The target is a bacterial molybdopterin adenylyltransferase, or possibly one domain of it: MTPASPAACPATAITVSDRSSDGRREDESGRLLVEALRTHGYDVEAPVVVPDGVESVAGAIRAAVALGHRLVVTTGGTGMGPRDLTPEATKAVITRENPGLAELLRHEGARHTPYAAASRGVVGVVDWPAEQGVGGTLVVNLPGRPAAVKENMDVLGPLLGHLIDQVAGGDH

The starting design is a 69-residue minibinder: SKDERFLRRALRDPDLAELFKYMLEIIRGKAKALGGPRTPKAQRWKREAIQKFLHNARNMLRKKARARQ

Predicted structure:
Amino acid sequence: MTPASPAACPATAITVSDRSSDGRREDESGRLLVEALRTHGYDVEAPVVVPDGVESVAGAIRAAVALGHRLVVTTGGTGMGPRDLTPEATKAVITRENPGLAELLRHEGARHTPYAAASRGVVGVVDWPAEQGVGGTLVVNLPGRPAAVKENMDVLGPLLGHLIDQVAGGDH
Amino acid sequence: SKDERFLRRALRDPDLAELFKYMLEIIRGKAKALGGPRTPKAQRWKREAIQKFLHNARNMLRKKARARQ
Repeated sequence: MTPASPAACPATAITVSDRSSDGRREDESGRLLVEALRTHGYDVEAPVVVPDGVESVAGAIRAAVALGHRLVVTTGGTGMGPRDLTPEATKAVITRENPGLAELLRHEGARHTPYAAASRGVVGVVDWPAEQGVGGTLVVNLPGRPAAVKENMDVLGPLLGHLIDQVAGGDH
Repeated sequence: SKDERFLRRALRDPDLAELFKYMLEIIRGKAKALGGPRTPKAQRWKREAIQKFLHNARNMLRKKARARQ
């Protein structure tokens, strides 16, 4: 018998895709991302779908942060195309970068395809201003390919509890 | 109310309008999960989310005012 659990940790899934934001393409990657996050115990709903670009992606990340969500995961916009600007949008919002986690995810992707090395995704933390509360939000970029979302979440998911606890200020 | 008047002023700022737009998308998703936008849980969650927006909006506008000085 479990005591009344705290609410599952709120998370935001963001799909970055011009075509999905227009309704011209189903958002398979966003659906898979939400499924993976829920499987790992996060309180997440349908993805926020935004067009590619710095302002749209940064705006969606900032909205999740302002709501006090501890985890934001994006899918899409991490390649080499001129509209692939999710890393730049993410860097505009985060206050501290974690390049080692981004490297881990690229390394896992490379076990499946050498093209994973071309991903420009970043991982970082938005430290909240003191007025918002203690700690911050972990932000993770994933590639847009549906299989890559599943592959990366299999590696990232088991790590998230500890990482989020640290980001939330759970150190003694 | 004071909060409604402040909200209208804040939404004139294009950065805050963009922020609010995406917050509304997140709120809508949560409301659907809680049984629809009119349920008491969804309404409470929405009110709390809007208060978080107003708090952040005040801070952003203060920072913008200082940067212009």

The site centres on a target helix whose small residues, G59, A60, A63, A64 and A66, lie alongside R62 and L67. Next to it are a strand carrying V48 and V50 and the acidic residues D43 and E45, while P129, E131 and Q132 form another edge. The binder addresses this surface with its second and third helices.

Every structure and outcome here is computed, not measured. Each step alters the parent, meaning the best design so far.

The first step is G29K, in the binder's second helix, where the glycine only grazes target E45. Per the model, this replacement probably boosts affinity. The lysine lies against target A46, P47 and V48 and hydrogen-bonds to the backbone of P47, while binder M23 gains contact with target A66. A long side chain seems to bridge a gap that glycine leaves open. G29K is carried forward.

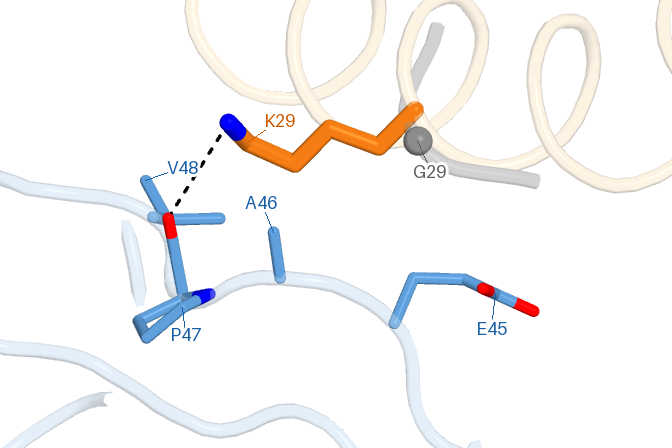
G29K beside target E45, A46, P47 and V48, with the old side chain gray, the new one orange and target residues blue. Each close-up shows one of several predicted models, with close polar atoms joined by dashes; a bond that most other predictions lack is treated as absent in the text.

Next comes Y22N. The binder's tyrosine rests on target V50, S56, G59 and A60. The modelled complex is likely far looser than the parent's, and the variant has no reliable placement on the target. Glycine and alanine leave a shallow surface on a helix, well suited to a broad ring, and asparagine is probably too small and polar to cover it.

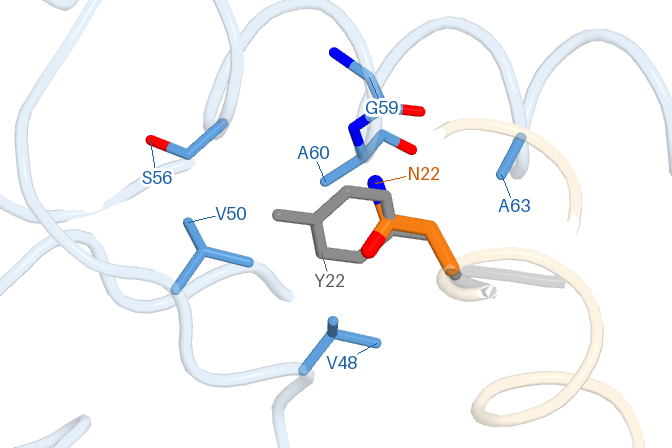
Y22N with target V48, V50, S56, G59, A60 and A63.

N56D alters the binder's third helix, where the asparagine lightly brushes target A66. The predicted interface is much worse than the parent's, with no dependable arrangement of the two chains. Aspartate is nearly the same size as asparagine, so the likely problem is its charge, which is costly to shield from water beside a nonpolar alanine.

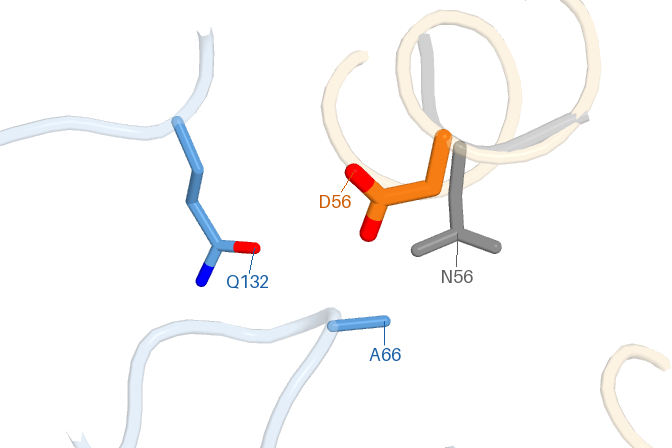
N56D, laid onto the parent's pose, near target A66 and Q132.

A49V replaces a third-helix alanine that just reaches target L67. Next to the parent, this variant is predicted to bind far worse. Its position on the target is uncertain, so there are no new contacts to read. Valine may crowd a close approach between the chains, and its branching near the backbone also suits a helix less well.

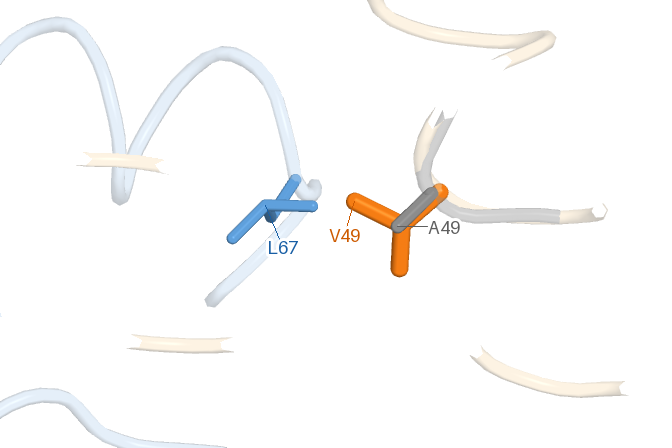
A49V, laid onto the parent's pose, beside target L67.

The next step pairs Y22N with K29F. Binder Y22 covers the patch around target G59, and binder K29 lies along target A46 to V48, bonding to the P47 backbone. When both replacements enter the parent, computed binding declines sharply and no clear binding mode remains. Y22N does this alone, so the step says little about phenylalanine at position 29.

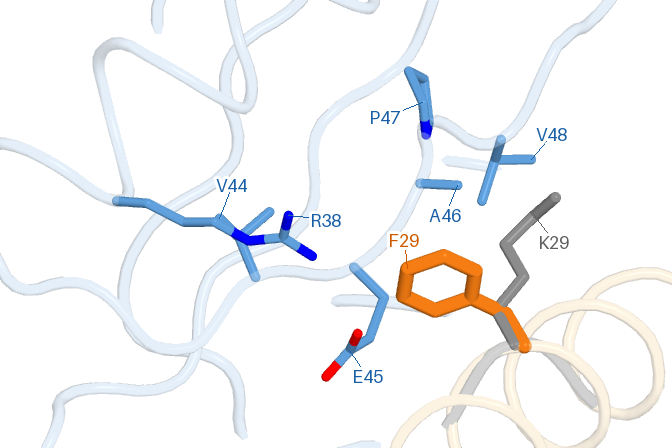
K29F, laid onto the parent's pose, with target R38 and V44 through V48.

Y22Q and A49L together replace the ring over target G59 and A60 and the alanine at the fringe of target L67. The model suggests that the pair greatly lowers affinity, and it cannot place the binder with confidence. Glutamine lacks a broad nonpolar face and leucine may be too bulky, but their effects cannot be separated.

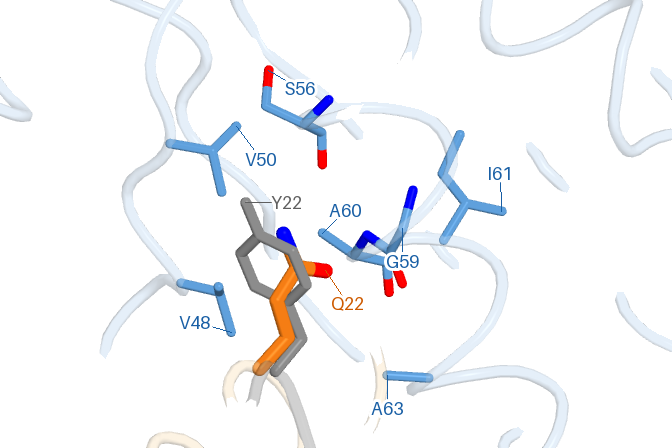
Y22Q, laid onto the parent's pose, with target residues including V50, S56, G59 and A60.

Y22E puts glutamate in place of the same tyrosine, which spans target V50, S56, G59 and A60. The complex is expected to be much looser than the parent's, and no trustworthy pose emerges. The replacement probably gives up the ring's packing and also brings a charge to a largely nonpolar patch.

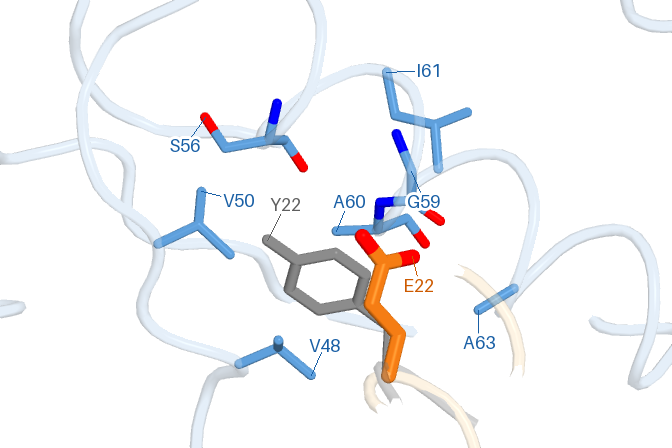
Y22E, laid onto the parent's pose, with target residues including V48, V50, G59 and A60.

K30H changes a second-helix lysine that forms salt bridges with target D43 and E45 and also leans on E45. The computed interface is far poorer than the parent's, with the binder's placement unresolved. Histidine is shorter and mostly uncharged at neutral pH, so it probably cannot stand in for lysine between two carboxylates.

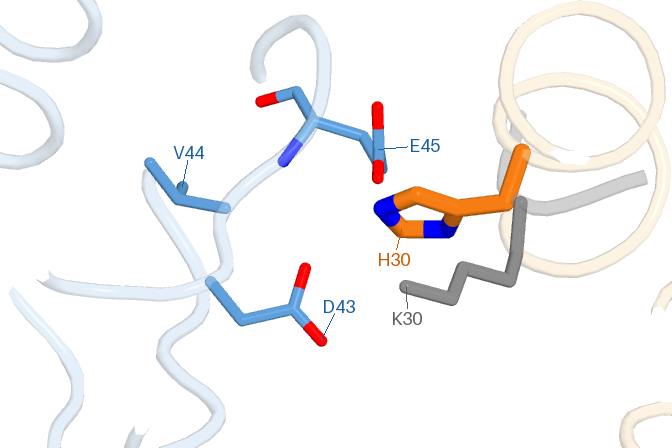
K30H, laid onto the parent's pose, with target D43, V44 and E45.

L19E replaces a second-helix leucine that sits against target R62 and A63. The variant is predicted to bind about as well as the parent, which stays in place. The glutamate touches the same residues, and binder E18 gains contact with target E55, S56 and G59. Meanwhile binder M23 leaves target A63 and A66, and binder K29 loses its hydrogen bond. These shifts may cancel out, and the target's arginine may make an acid tolerable here.

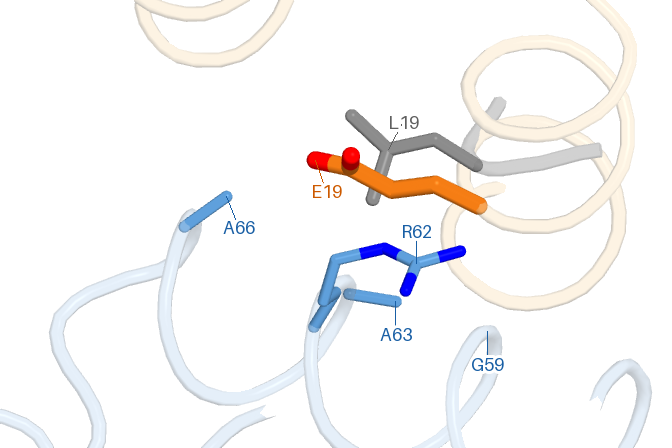
L19E with target G59, R62, A63 and A66.

A33I changes a second-helix alanine in marginal contact with target E45. With this replacement in the parent, predicted binding falls steeply, and no convincing complex forms. So faint a contact does not explain the result, though a bulky nonpolar group might disturb the salt bridges of binder K30, one turn away.

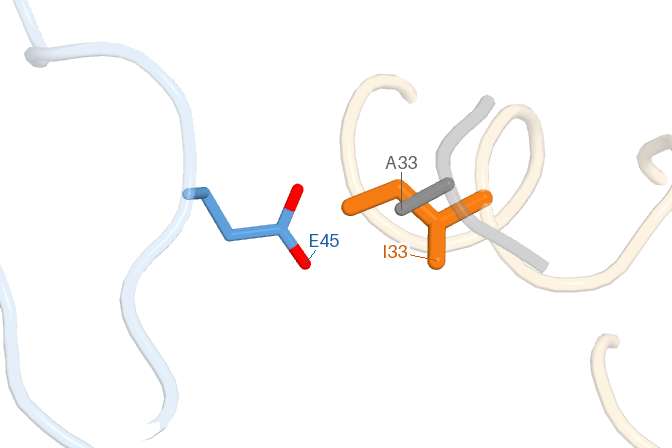
A33I beside target E45.

N56Y and N59H come together in the third helix, where the two asparagines only skim target A66 and E131, respectively. Per the model, the pair probably raises affinity by a large margin. Binder Y56 now presses on target A66, and binder H59 on target P129. Elsewhere, binder E18 gains target E55, while binder M23 and I26 lose target A63 and A64, respectively. The larger rings plausibly turn glancing contacts into firm packing, although this step cannot divide the credit. Both replacements are carried forward.

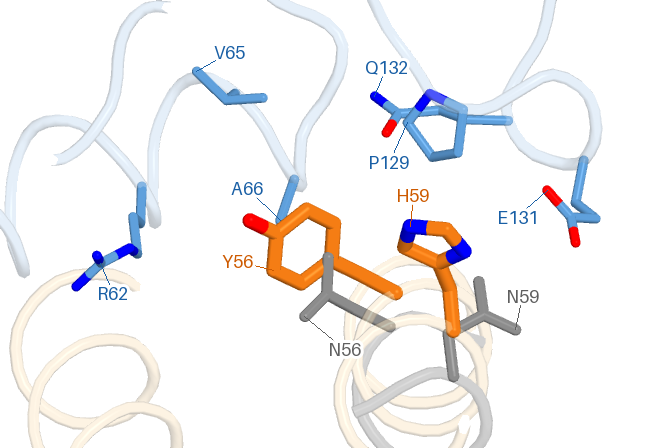
N56Y and N59H with target R62, V65, A66, P129, E131 and Q132.

Y56S exchanges the binder's new tyrosine, resting on target A66, for serine. The modelled complex is likely far looser than the parent's. Serine hardly reaches A66, and since binder H59 is still present, the comparison suggests that the tyrosine's reach and surface matter in their own right.

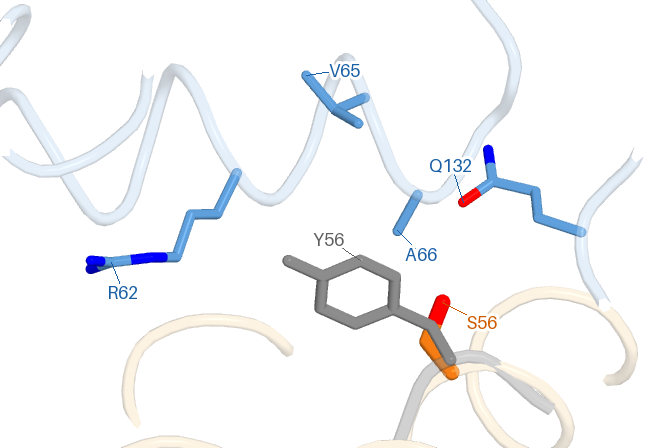
Y56S with target R62, V65, A66 and Q132.

H59V changes the other member of that pair, the histidine against target P129. The predicted interface is about equal to the parent's. Valine touches both target P129 and E131, so a ring seems unnecessary for packing at this edge. The parent keeps H59.

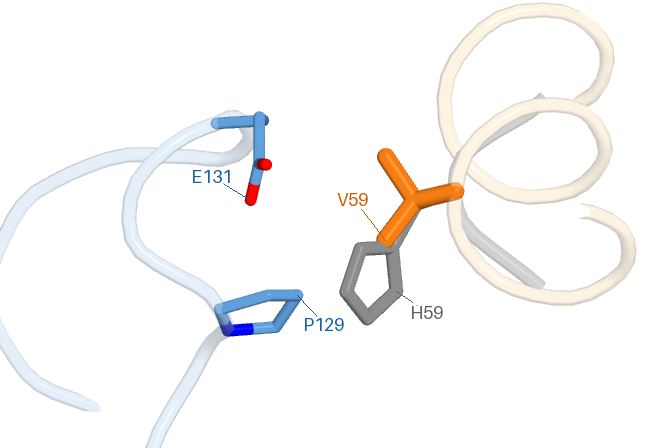
H59V with target P129 and E131.

I26M replaces a second-helix isoleucine nestled among target V48, A63 and L67. Next to the parent, the variant is expected to bind about equally well. Methionine keeps those contacts and adds target A64, while binder K29 stops packing against target P47. This nonpolar hollow apparently accepts either shape, and I26 stays.

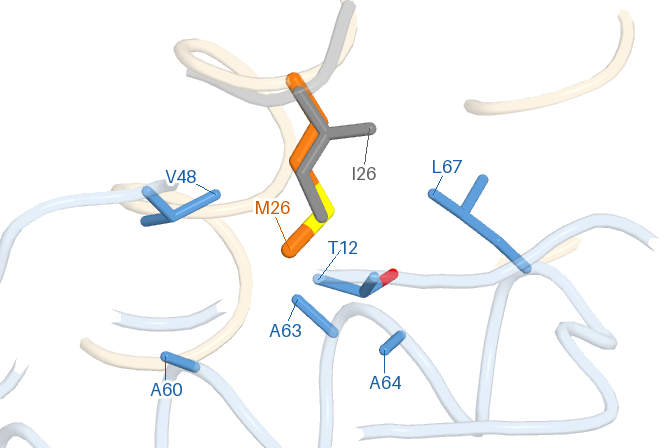
I26M with target T12, V48, A60, A63, A64 and L67.

A49Y returns to the binder alanine that grazes target L67. When tyrosine is introduced, modelled binding drops heavily and the binder has no well-defined position. Valine and tyrosine differ greatly in shape yet fare alike, which points to a shortage of room, either at the interface or within the binder's own fold.

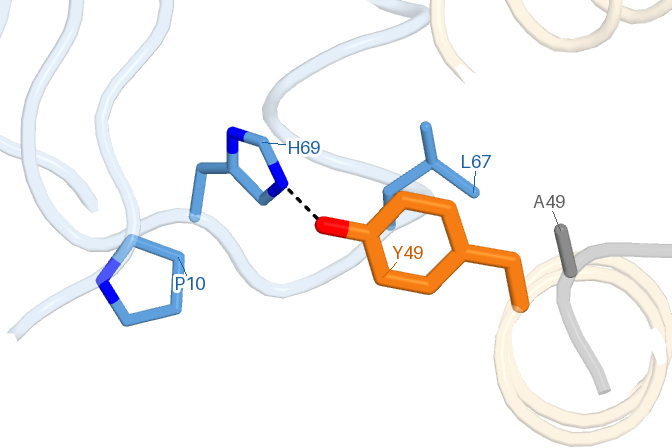
A49Y with target P10, L67 and H69.

The next step combines Y22F and R62E in the binder. Its Y22 touches target V48, V50, S56, G59 and A60, and its own R62 just meets target E131. The model indicates that affinity is probably much lower. Phenylalanine keeps the contacts with the target helix but loses V48 and V50, and binder E62 finds no steady partner. Binder E18, M23 and I26 also lose target E55, A66 and V48, respectively. The tyrosine hydroxyl may help seat the ring, or the new glutamate may repel target E131; neither replacement is tested alone.

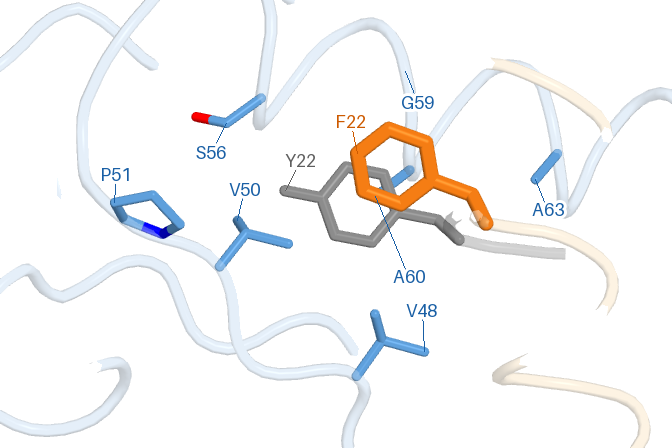
Y22F with target V48, V50, P51, S56, G59, A60 and A63.

L19A replaces the binder leucine that now lies against target R62, A63 and A66. The computed complex is likely tighter than the parent's. Alanine touches only target R62, but that arginine gains packing and a salt bridge with binder D15, plus contact with binder Y56. Binder M23, I26 and K29 lose packing against target A66, A63 and P47, respectively. The smaller side chain may free the arginine to meet new partners, which would also fit the lack of gain with the longer glutamate. L19A is carried forward.

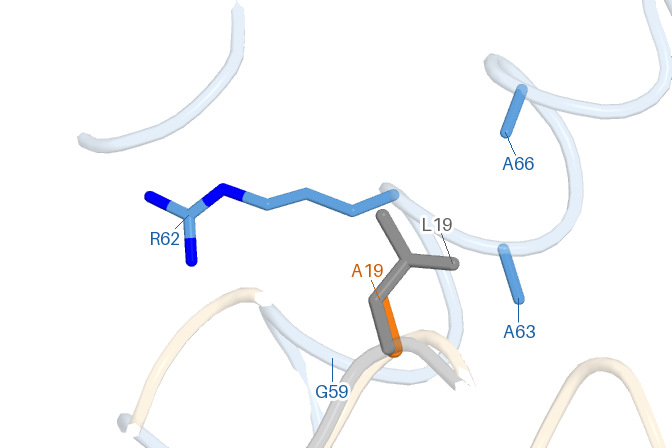
L19A with target G59, R62, A63 and A66.

E25L and Y56K change a binder glutamate that brushes target V48 and the tyrosine resting on target R62 and A66. The predicted interface is far worse than the parent's. Binder L25 makes no lasting contact, binder K56 keeps target A66 but trades R62 for Q132, and binder H59 gains a hydrogen bond to target E131. Losing the ring is a plausible cause, given Y56S, and lysine may be unwelcome near the target's arginine, but E25L could contribute too.

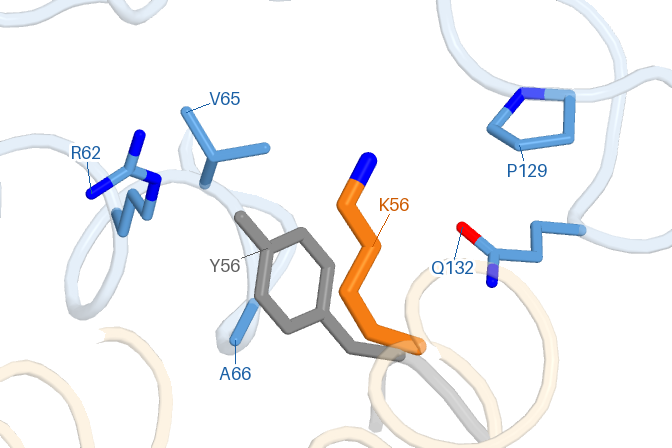
Y56K with target R62, V65, A66, P129 and Q132.

The best design of the series carries L19A, G29K, N56Y and N59H. Its interface is confidently modelled, and it is predicted to bind far better than the start.

Its sequence is: SKDERFLRRALRDPDLAEAFKYMLEIIRKKAKALGGPRTPKAQRWKREAIQKFLHYARHMLRKKARARQ

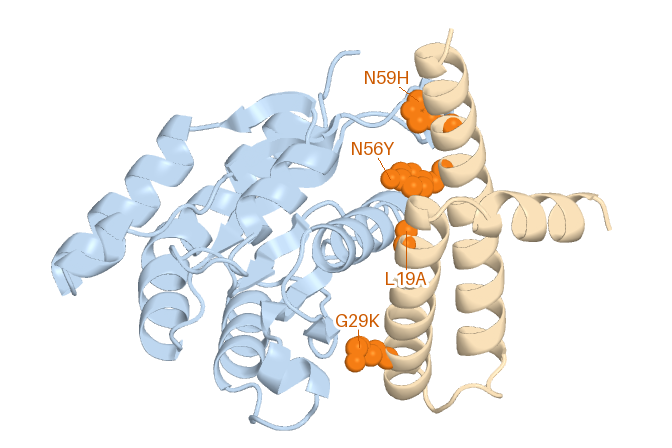
The whole final complex, with the target pale blue, the binder pale orange and the side chains that differ from the start as orange spheres.

For this target, the predictions favor two binder tyrosines laid over the small residues of the target helix. Y22 covers target G59 and A60 and extends to S56, V48 and V50, while Y56 rests on target A66 and R62. They also favor a nonpolar side chain at binder position 26, where isoleucine and methionine serve similarly against target V48 and L67.

Around this core, the preferred binder has K29 reaching the backbone of target P47 and K30 pairing with target D43 and E45. Alanine is favored at binder position 19, apparently leaving target R62 room to pair with binder D15. Binder position 59 accepts either histidine or valine against target P129.

In the binder, the predictions argue against trading Y22 for a polar side chain without a ring, placing a short polar or acidic residue at 56, and replacing K30 with histidine. They also favor keeping A33 and A49 small, since a residue that scarcely meets the target may still have no room to grow.